The target is FH protein interacting protein FIP2 from Asteroideae, possibly a single domain of it.

Target sequence: MLCKLSSLDHEATTTSIIRLATTDQDASGAGQLNLSRVDFSYACLKNVFFSHANLYDADFRMADLTHANLEGANLERADLRGAKLTNANLKGANLRYAYLNNADLKGAKLDGANLHEAYGSTMN

Starting binder sequence: MSRELREELERRYPIDPSMSPEEALRHIEAIIYILKAANGGRLSDDDLKFVFTLLVKFQKIHA

Modelled complex:
């Protein structure tokens, strides 16, 4: 995972760039980030704010999503194999058909999440 | 229009291993500001996806 392979603080730089990119995304204040099918594999996404984002079919293999806010996000068919989701907020997330093999869900909040047909969702 | 601009911005503001991380981040910031200016102050869905692709590329290059 890229957070731990660099002398550069990718958590801080990621947060800064995401804030800059998303600041004006909805003049009405209700816009949804559309990041469907984006390749986030191995990315450092700690503490990212993806609440209610469209992440349909996105690739998060081996990504670090520690403490990420994914509340209400659409993760249908997302690939989360080997992802670190430690303490992530997944309340109300749509994980239908998602791949969760070897994902680390320790401390993740899953209240109301849809795990129907999700693969490899061992919570142990 | 925005696609052609993105291709031009990749030529003008490259992200590559030969530059410092600070220079690469300035390139990503410049790309974001220019794309927003070209689209009424916000990124289109395609531009947003492009920006996140650049961020991941940056992380992989400067890991």
């Amino acid at each position: 995972m890229l957070c731990k392979l660099s002398s550069l603080d990718h958590e801080a730089t990621t947060t800064s760039i995401i804030r800059l990119a998303t600041t004006d995304q909805d003049a009405s204040g209700a816009g949804q980030l559309n990041l469907s099918r984006v390749d986030f594999s191995y990315a450092c996404l700690k503490n990212v704010f993806f609440s209610h984002a469209n992440l349909y079919d996105a690739d998060f293999r081996m990504a670090d999503l520690t403490h990420a806010n994914l509340e209400g996000a659409n993760l249908e068919r997302a690939d989360l194999r080997g992802a670190k989701l430690t303490n992530a907020n997944l309340k109300g997330a749509n994980l239908r058909y998602a791949y969760l093999n070897n994902a680390d869900l320790k401390g993740a909040k899953l209240d109301g999440a849809n795990l129907h047909e999700a693969y490899g969702s061992t919570m142990n | 229009m925005s696609r052609e601009l993105r291709e031009e911005l990749e030529r003008r503001y490259p992200i590559d291993p030969s530059m410092s991380p600070e220079e690469a981040l300035r390139h990503i910031e410049a790309i974001i500001y220019i794309l927003k200016a070209a689209n009424g102050g916000r990124l289109s869905d395609d531009d947003l996806k492009f920006v996140f692709t650049l961020l991941v590329k940056f992380q992989k290059i400067h890991a």

Every structure and binding outcome here is a computer prediction rather than a measurement.

Q: What happens when the binder takes the replacements K49A, V51A and A63L?

A: Predicted binding is weaker. The binder's Lys49, in helix 3, lies along the target's Asn34, Leu35 and Val38 and hydrogen bonds to Ser36. Alanine cannot make those bonds and only brushes this loop, a likely cost. Binder position 51 has little contact either way, while Leu63 gains the target's Leu5 and His10. The starting design stays.

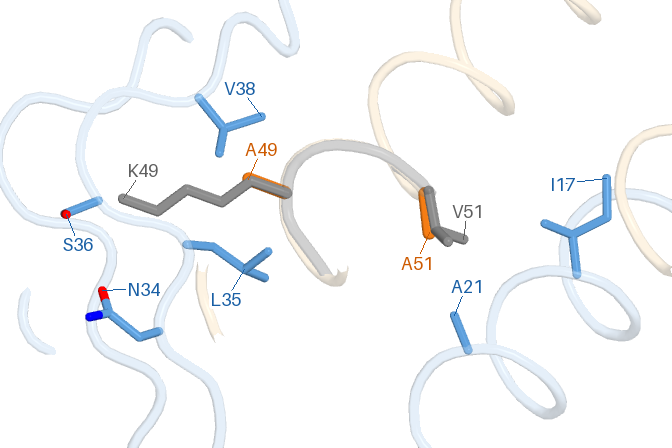
K49A and V51A near the target's Ile17, Ala21, Asn34 and Ser36, with old side chains in gray, new ones in orange and target residues in blue. Dashes in these pictures mark polar contacts in a single prediction; some don't hold up in repeat predictions, and the text doesn't count them.

Q: How does the starting design respond to P21I, L25F and K60R?

A: Computed binding goes up. In the binder's helix 2, Ile21 meets the target's His10 and Thr13, where proline touched Leu8. The broad ring of Phe25 keeps leucine's contacts with the target's Thr13 and Ile17 and adds Ser16 and Leu20. In helix 3, Arg60 hydrogen bonds to the backbone of the target's Ser41, which lysine only grazed. Any of these could contribute, and all carry forward in the best design so far.

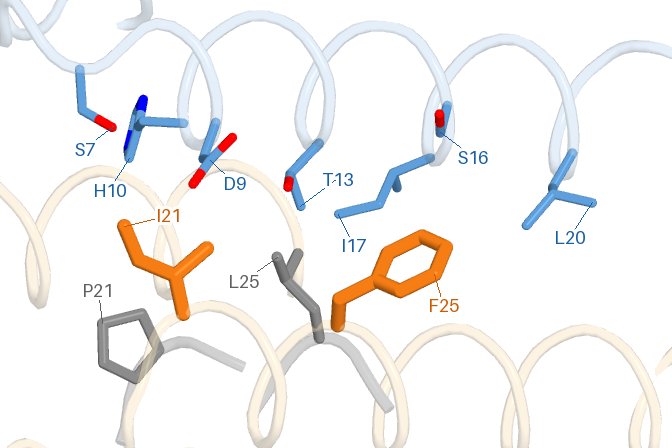
L25F and P21I beside the target's His10, Thr13, Ser16, Ile17 and Leu20.

Q: What do K49A and F52L do to that design?

A: Predicted affinity is much lower. The binder's Phe52, in helix 3, sits among the target's Ile18, Thr22, Leu35, Phe40 and Phe50, a largely hydrophobic patch suited to an aromatic ring. The smaller leucine reaches only Leu35 and Phe40. Ala49 again gives up the bonds to the target's Ser36, so both replacements may hurt. Neither is kept.

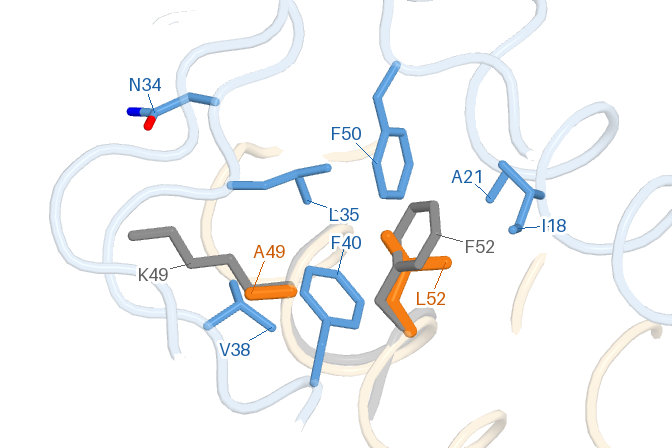
F52L and K49A with the target's Ile18, Leu35, Val38, Phe40 and Phe50.

Q: What about S18D, F25L and F58I?

A: Computed binding goes down sharply, and the variant is dropped. Returning binder position 25 to leucine surrenders the target's Ser16 and Leu20, and Ile58 loses phenylalanine's contacts with the target's His10 and Thr13. Binder position 18, in a loop, stays off the interface. Thinner coverage of this target helix may be responsible, though the replacements cannot be separated here.

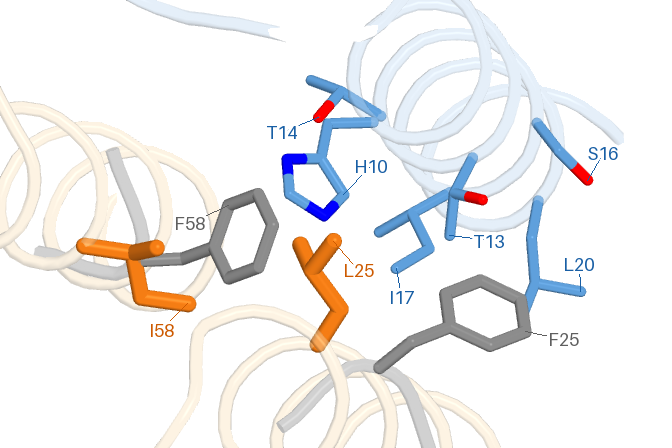
F25L and F58I facing the target's His10, Thr13, Ser16, Ile17 and Leu20.

Q: How does a variant with F25L, G41A and L55G fare?

A: Its predicted binding is far weaker, and it is discarded. The complex cannot be modelled reliably, so only the old contacts offer clues. The binder's Leu55 covers the target's Thr14, Ile17 and Ile18, and glycine would strip that cover while loosening helix 3. The binder also loses its ring at 25 and a flexible loop glycine near the target's Asp24.

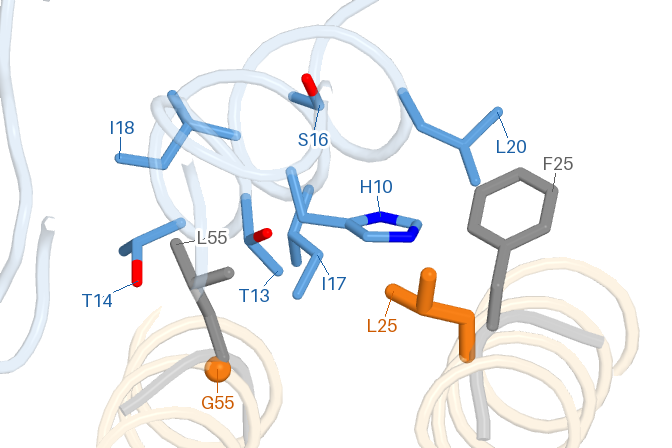
F25L and L55G by the target's Thr13, Thr14, Ile17, Ile18 and Leu20.

Q: What is the effect of E22K, K49T and A63L?

A: Computed binding falls a long way, so none is kept. The binder's short, branched Thr49 touches the target's Val38 but misses Asn34, Leu35 and Ser36. Nearby, the binder's Leu48 comes away from the target's Ala21 and Leu35. Binder positions 22 and 63 have little or no contact before or after, which points to the lost lysine.

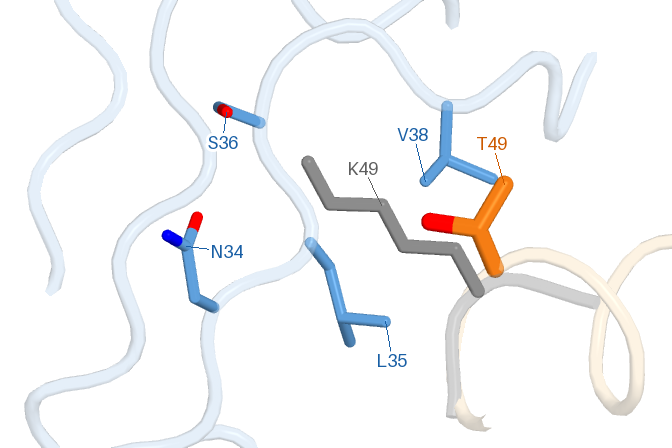
K49T next to the target's Asn34, Leu35, Ser36 and Val38.

Q: Where do I21T, F25K and L48I lead?

A: Predicted affinity is lower, and the variant is set aside. The binder's Thr21 only skims the target, and Lys25 retains just the target's Thr13, leaving the hydrophobic Ile17 and Leu20. The binder's Ile48 keeps the target's Leu33 but trades Ala21 and Leu35 for the polar Gln25. Lost hydrophobic contact plausibly outweighs a new salt bridge from the binder's Arg60 to the target's Asp39.

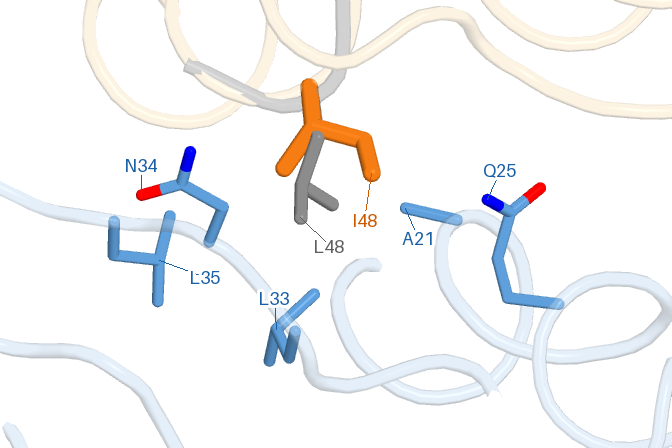
L48I among the target's Ala21, Gln25, Leu33 and Leu35.

Q: What follows from F52S and H62F?

A: Predicted binding is much weaker, with no dependable model of the complex. A small, polar serine at binder position 52 would leave the patch around the target's Ile18, Phe40 and Phe50 largely unfilled. That seems the likelier cause, although the binder's His62, which rested against the target's His10, changes too. Both replacements are dropped.

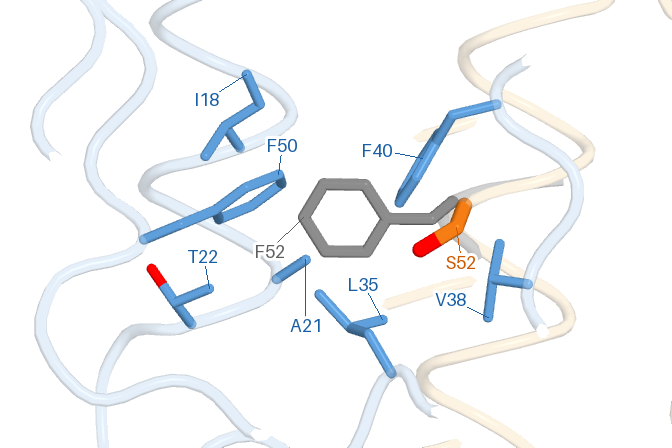
F52S at the target's Ile18, Thr22, Leu35, Phe40 and Phe50.

Q: And if the binder takes K49R and F52W?

A: Computed binding goes down steeply, and the binder's placement becomes uncertain. Arginine preserves the charge at binder position 49 and tryptophan the aromatic character at 52, but both are bulkier. The ring may crowd the target's hydrophobic patch, or arginine may fit poorly by the target's Ser36. The variant is not kept.

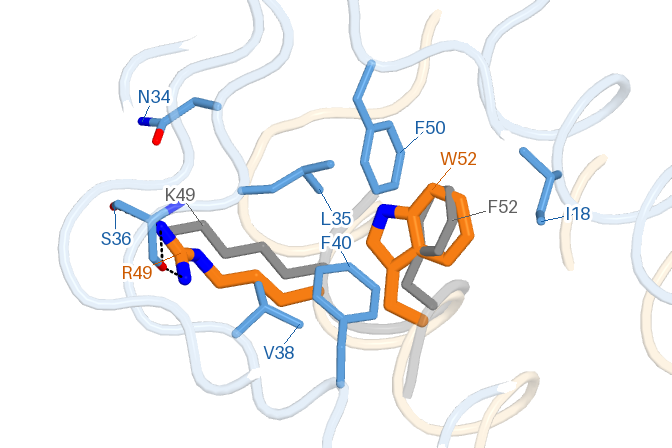
F52W and K49R with the target's Ile18, Leu35, Ser36, Phe40 and Phe50.

Q: What do I32M and R42Q bring?

A: Predicted affinity is far lower, so both are discarded. The binder's Met32 keeps isoleucine's contact with the target's Leu20 and adds Ala21. In the binder's loop, Gln42 leaves the target's Ser28, which arginine touched, and hydrogen bonds to the backbone of Asp24. These contacts look reasonable and do not explain the decline.

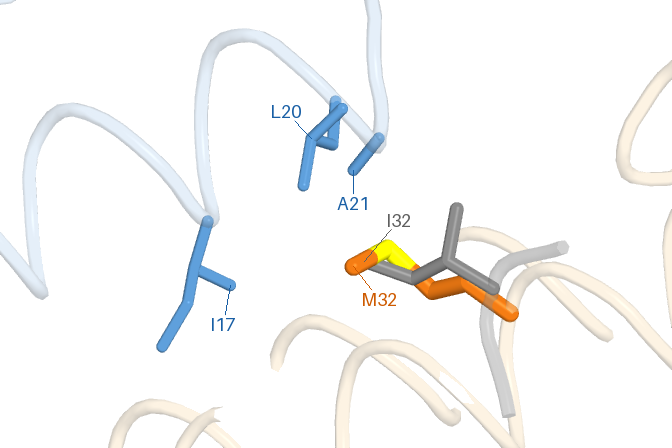
I32M beside the target's Ile17, Leu20 and Ala21.

Q: How do A30E, R42H and F58I change things?

A: Predicted binding is stronger, and this variant becomes the best design so far. The binder's His42 lies against the target's Asp24 and Gln25 instead of Ser28, so a compact polar ring may suit this loop. The binder's Glu30 and Ile58 make no lasting target contact, but its Glu22 now hydrogen bonds to the target's His10, which Phe25 also reaches. Credit cannot be assigned, though the ring at binder position 58 appears dispensable in this setting.

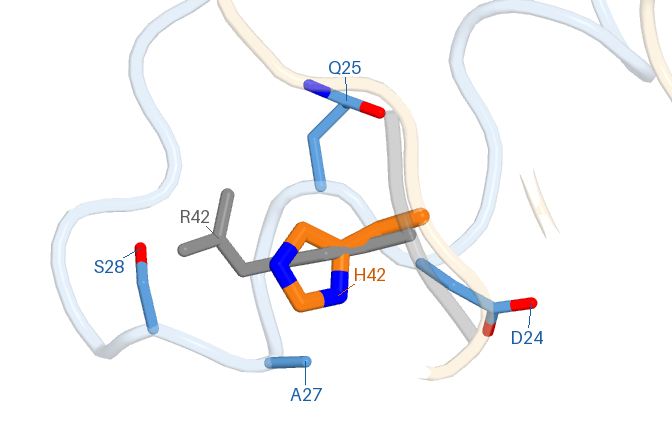
R42H near the target's Asp24, Gln25, Ala27 and Ser28.

Q: What comes of I28L and D47A?

A: Computed binding goes up, and both join the best design so far. The binder's Leu28 touches the target's Ile17 just as isoleucine did, and binder position 47 remains off the interface. Elsewhere, the binder's Lys36 gains a salt bridge with the target's Asp24. Leucine and alanine favor helices more than the residues they replace, so the benefit may be indirect, through steadier binder helices.

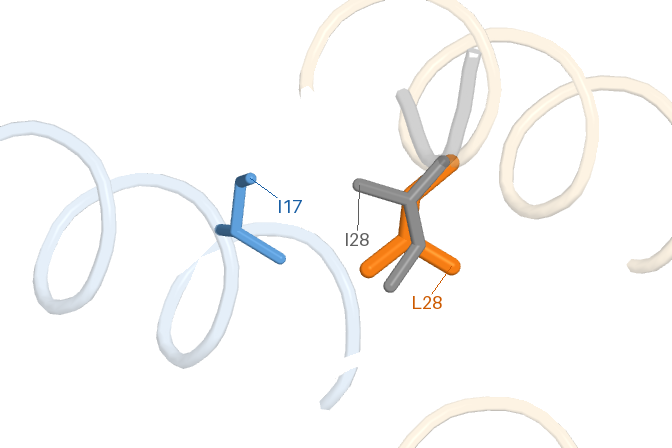
I28L against the target's Ile17.

Q: How does the design take E22L, Y33L and L55P?

A: Predicted affinity is much lower, and no trustworthy arrangement of the complex emerges. Proline probably disrupts the binder's helix 3 just where Leu55 meets the target's Thr14 and Ile18. Leucine at binder position 22 also cannot reproduce glutamate's hydrogen bond to the target's His10, while the binder's Tyr33 had no stable contact to lose. Nothing carries forward.

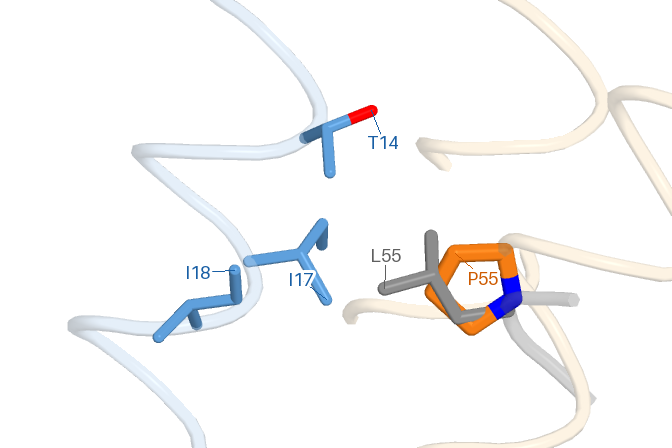
L55P by the target's Thr14, Ile17 and Ile18.

Q: What is the result of F25L, Y33R and R60K?

A: Predicted binding is weaker, and the variant is dropped. The binder's Leu25 holds the target's Thr13 and Ile17 but loses His10. Its Arg60 had a salt bridge with the target's Asp39 and hydrogen bonds to Ser41, whereas lysine scarcely reaches either. Arginine's longer reach and forked tip may matter more than charge alone. A new contact between the binder's Arg33 and the target's Leu20 apparently does not compensate.

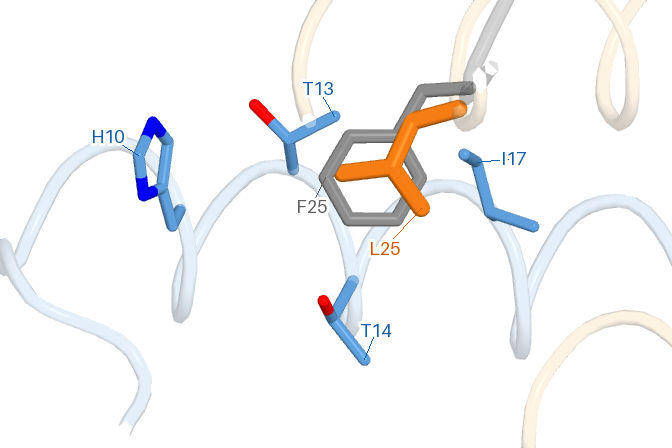
F25L with the target's His10, Thr13, Thr14 and Ile17.

Q: What happens with D45L, L55V and A63L?

A: Computed binding goes far down, leaving no credible model of the complex. Leucine at binder position 45 cannot make aspartate's hydrogen bond to the target's Asn34. Valine at 55 is still hydrophobic, but shorter and less suited to a helix, so it may fall short of the target's Thr14 and Ile18. The binder's Ala63, against the target's Lys4, also grows. None is kept.

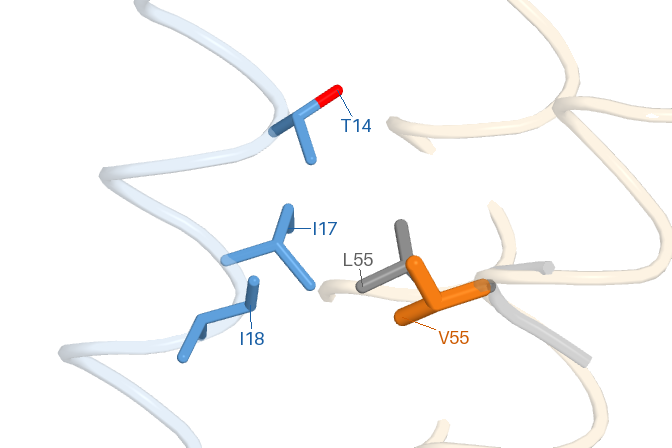
L55V facing the target's Thr14, Ile17 and Ile18.

Q: What about H42L, L43Q and K49Y?

A: Predicted affinity drops greatly, and the variant is set aside. The binder's Leu42 moves from the target's Asp24 and Gln25 to Ala21. Its Gln43 loses both leucine's contact with that alanine and a backbone hydrogen bond to the target's Gln25. The binder's Tyr49 touches only the target's Val38. The grip on the target's loops seems to loosen at several points together.

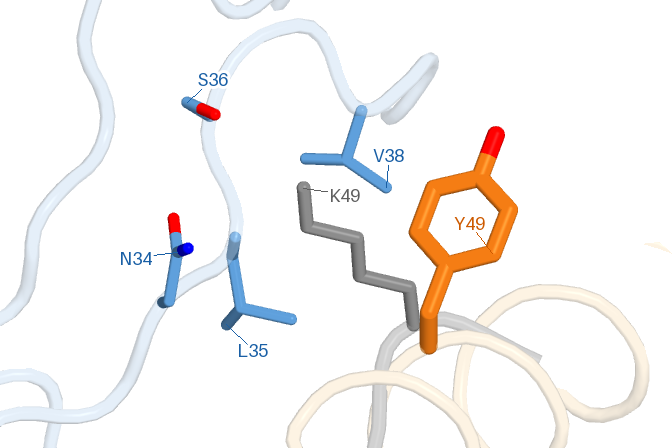
K49Y alongside the target's Asn34, Leu35, Ser36 and Val38.

Q: How do E22R, L28F and A63M fare?

A: Predicted binding is far weaker, so all are discarded. The binder's Arg22 loses glutamate's hydrogen bond to the target's His10. Its Phe28 still touches the target's Ile17, adding bulk without new partners, and Met63 contacts the target's Leu2 instead of Lys4. The lost bond may contribute, but the contacts hardly explain so large a change.

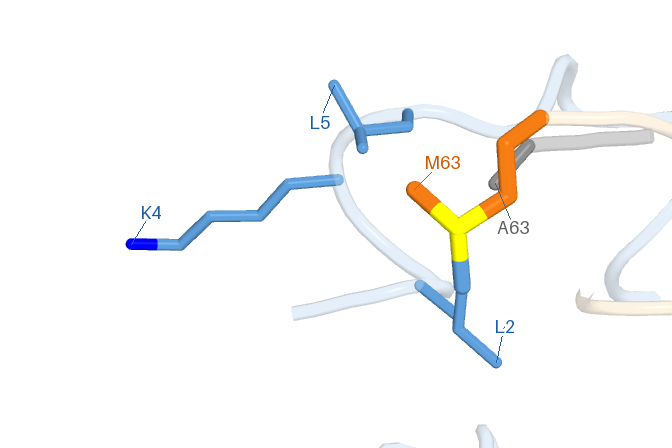
A63M near the target's Leu2, Lys4 and Leu5.

Q: What do E29D, L55R and R60M do?

A: Computed binding goes down heavily, and the binder has no well-defined placement. Arginine at binder position 55 would bring a charge against the target's Thr14 and Ile18. Methionine at 60 cannot form the polar bonds to the target's Asp39 and Ser41, and the shorter aspartate at 29 may miss the target's Ile17 and Leu20. The variant is dropped.

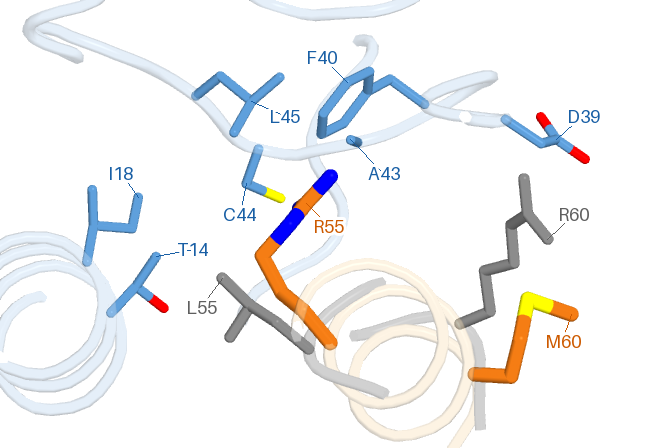
L55R and R60M laid onto the earlier design's pose, with the target's Thr14, Ile18, Asp39 and Phe40.

Q: What is the outcome of E22P, K36E and L48M?

A: Predicted affinity is much lower, and none is kept. The binder's Lys36 had a salt bridge with the target's Asp24 and hydrogen bonds to the backbone of Leu20 and Thr23. Glutamate loses these and may repel the aspartate. The binder's Pro22 loses the bond to the target's His10, and Met48 exchanges the target's Leu35 for Leu20 and Ala21. The whole binder shifts, pulling its Phe25 and Glu29 off the target's Ile17.

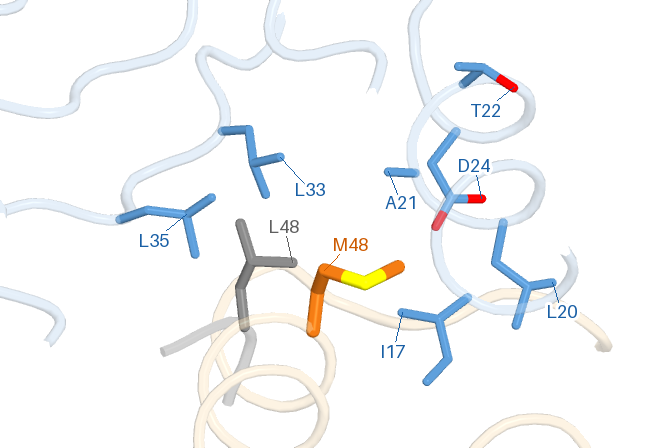
L48M among the target's Leu20, Ala21, Leu33 and Leu35.

The best design overall combines P21I, L25F, I28L, A30E, R42H, D47A, F58I and K60R. Its predicted binding is far stronger than the starting design's, and its interface is modelled with confidence.

Final binder sequence: MSRELREELERRYPIDPSMSIEEAFRHLEEIIYILKAANGGHLSDDALKFVFTLLVKIQRIHA

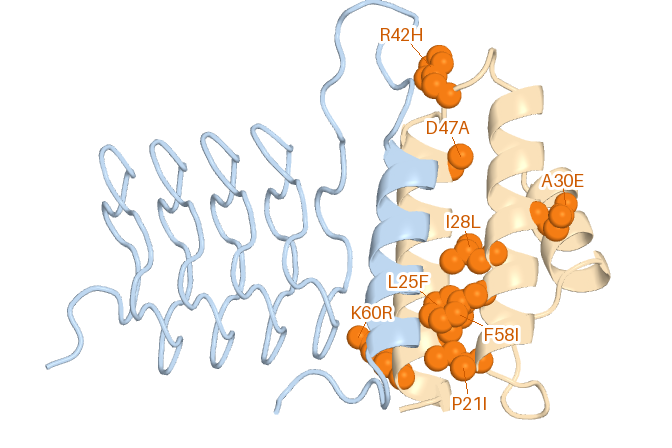
The whole final complex, with the target in pale blue, the binder in pale orange and side chains that differ from the start as orange spheres.

So what does this target want? Since replacements always came in groups, each preference is an inference. The predictions favor a hydrophobic center, with the binder's Phe52 among the target's Ile18, Leu35, Phe40 and Phe50, flanked by leucines at binder positions 48 and 55. Along the target's helix, they favor a ring at binder position 25, supported by Ile21, Leu28 and Ile32.

Around that center, they favor well-matched polar side chains: the binder's Lys49 at the target's Ser36, Arg60 at Asp39 and Ser41, Lys36 at Asp24, Asp45 at Asn34, Glu22 at His10, and His42 beside Asp24 and Gln25.

They argue against resizing the binder's Phe52, putting anything small, charged or helix-breaking at 55, losing the ring at 25, or reversing the charge at 36. Even swapping lysine and arginine at binder positions 49 or 60 of this design calls for caution, because reach and shape seem to count alongside charge.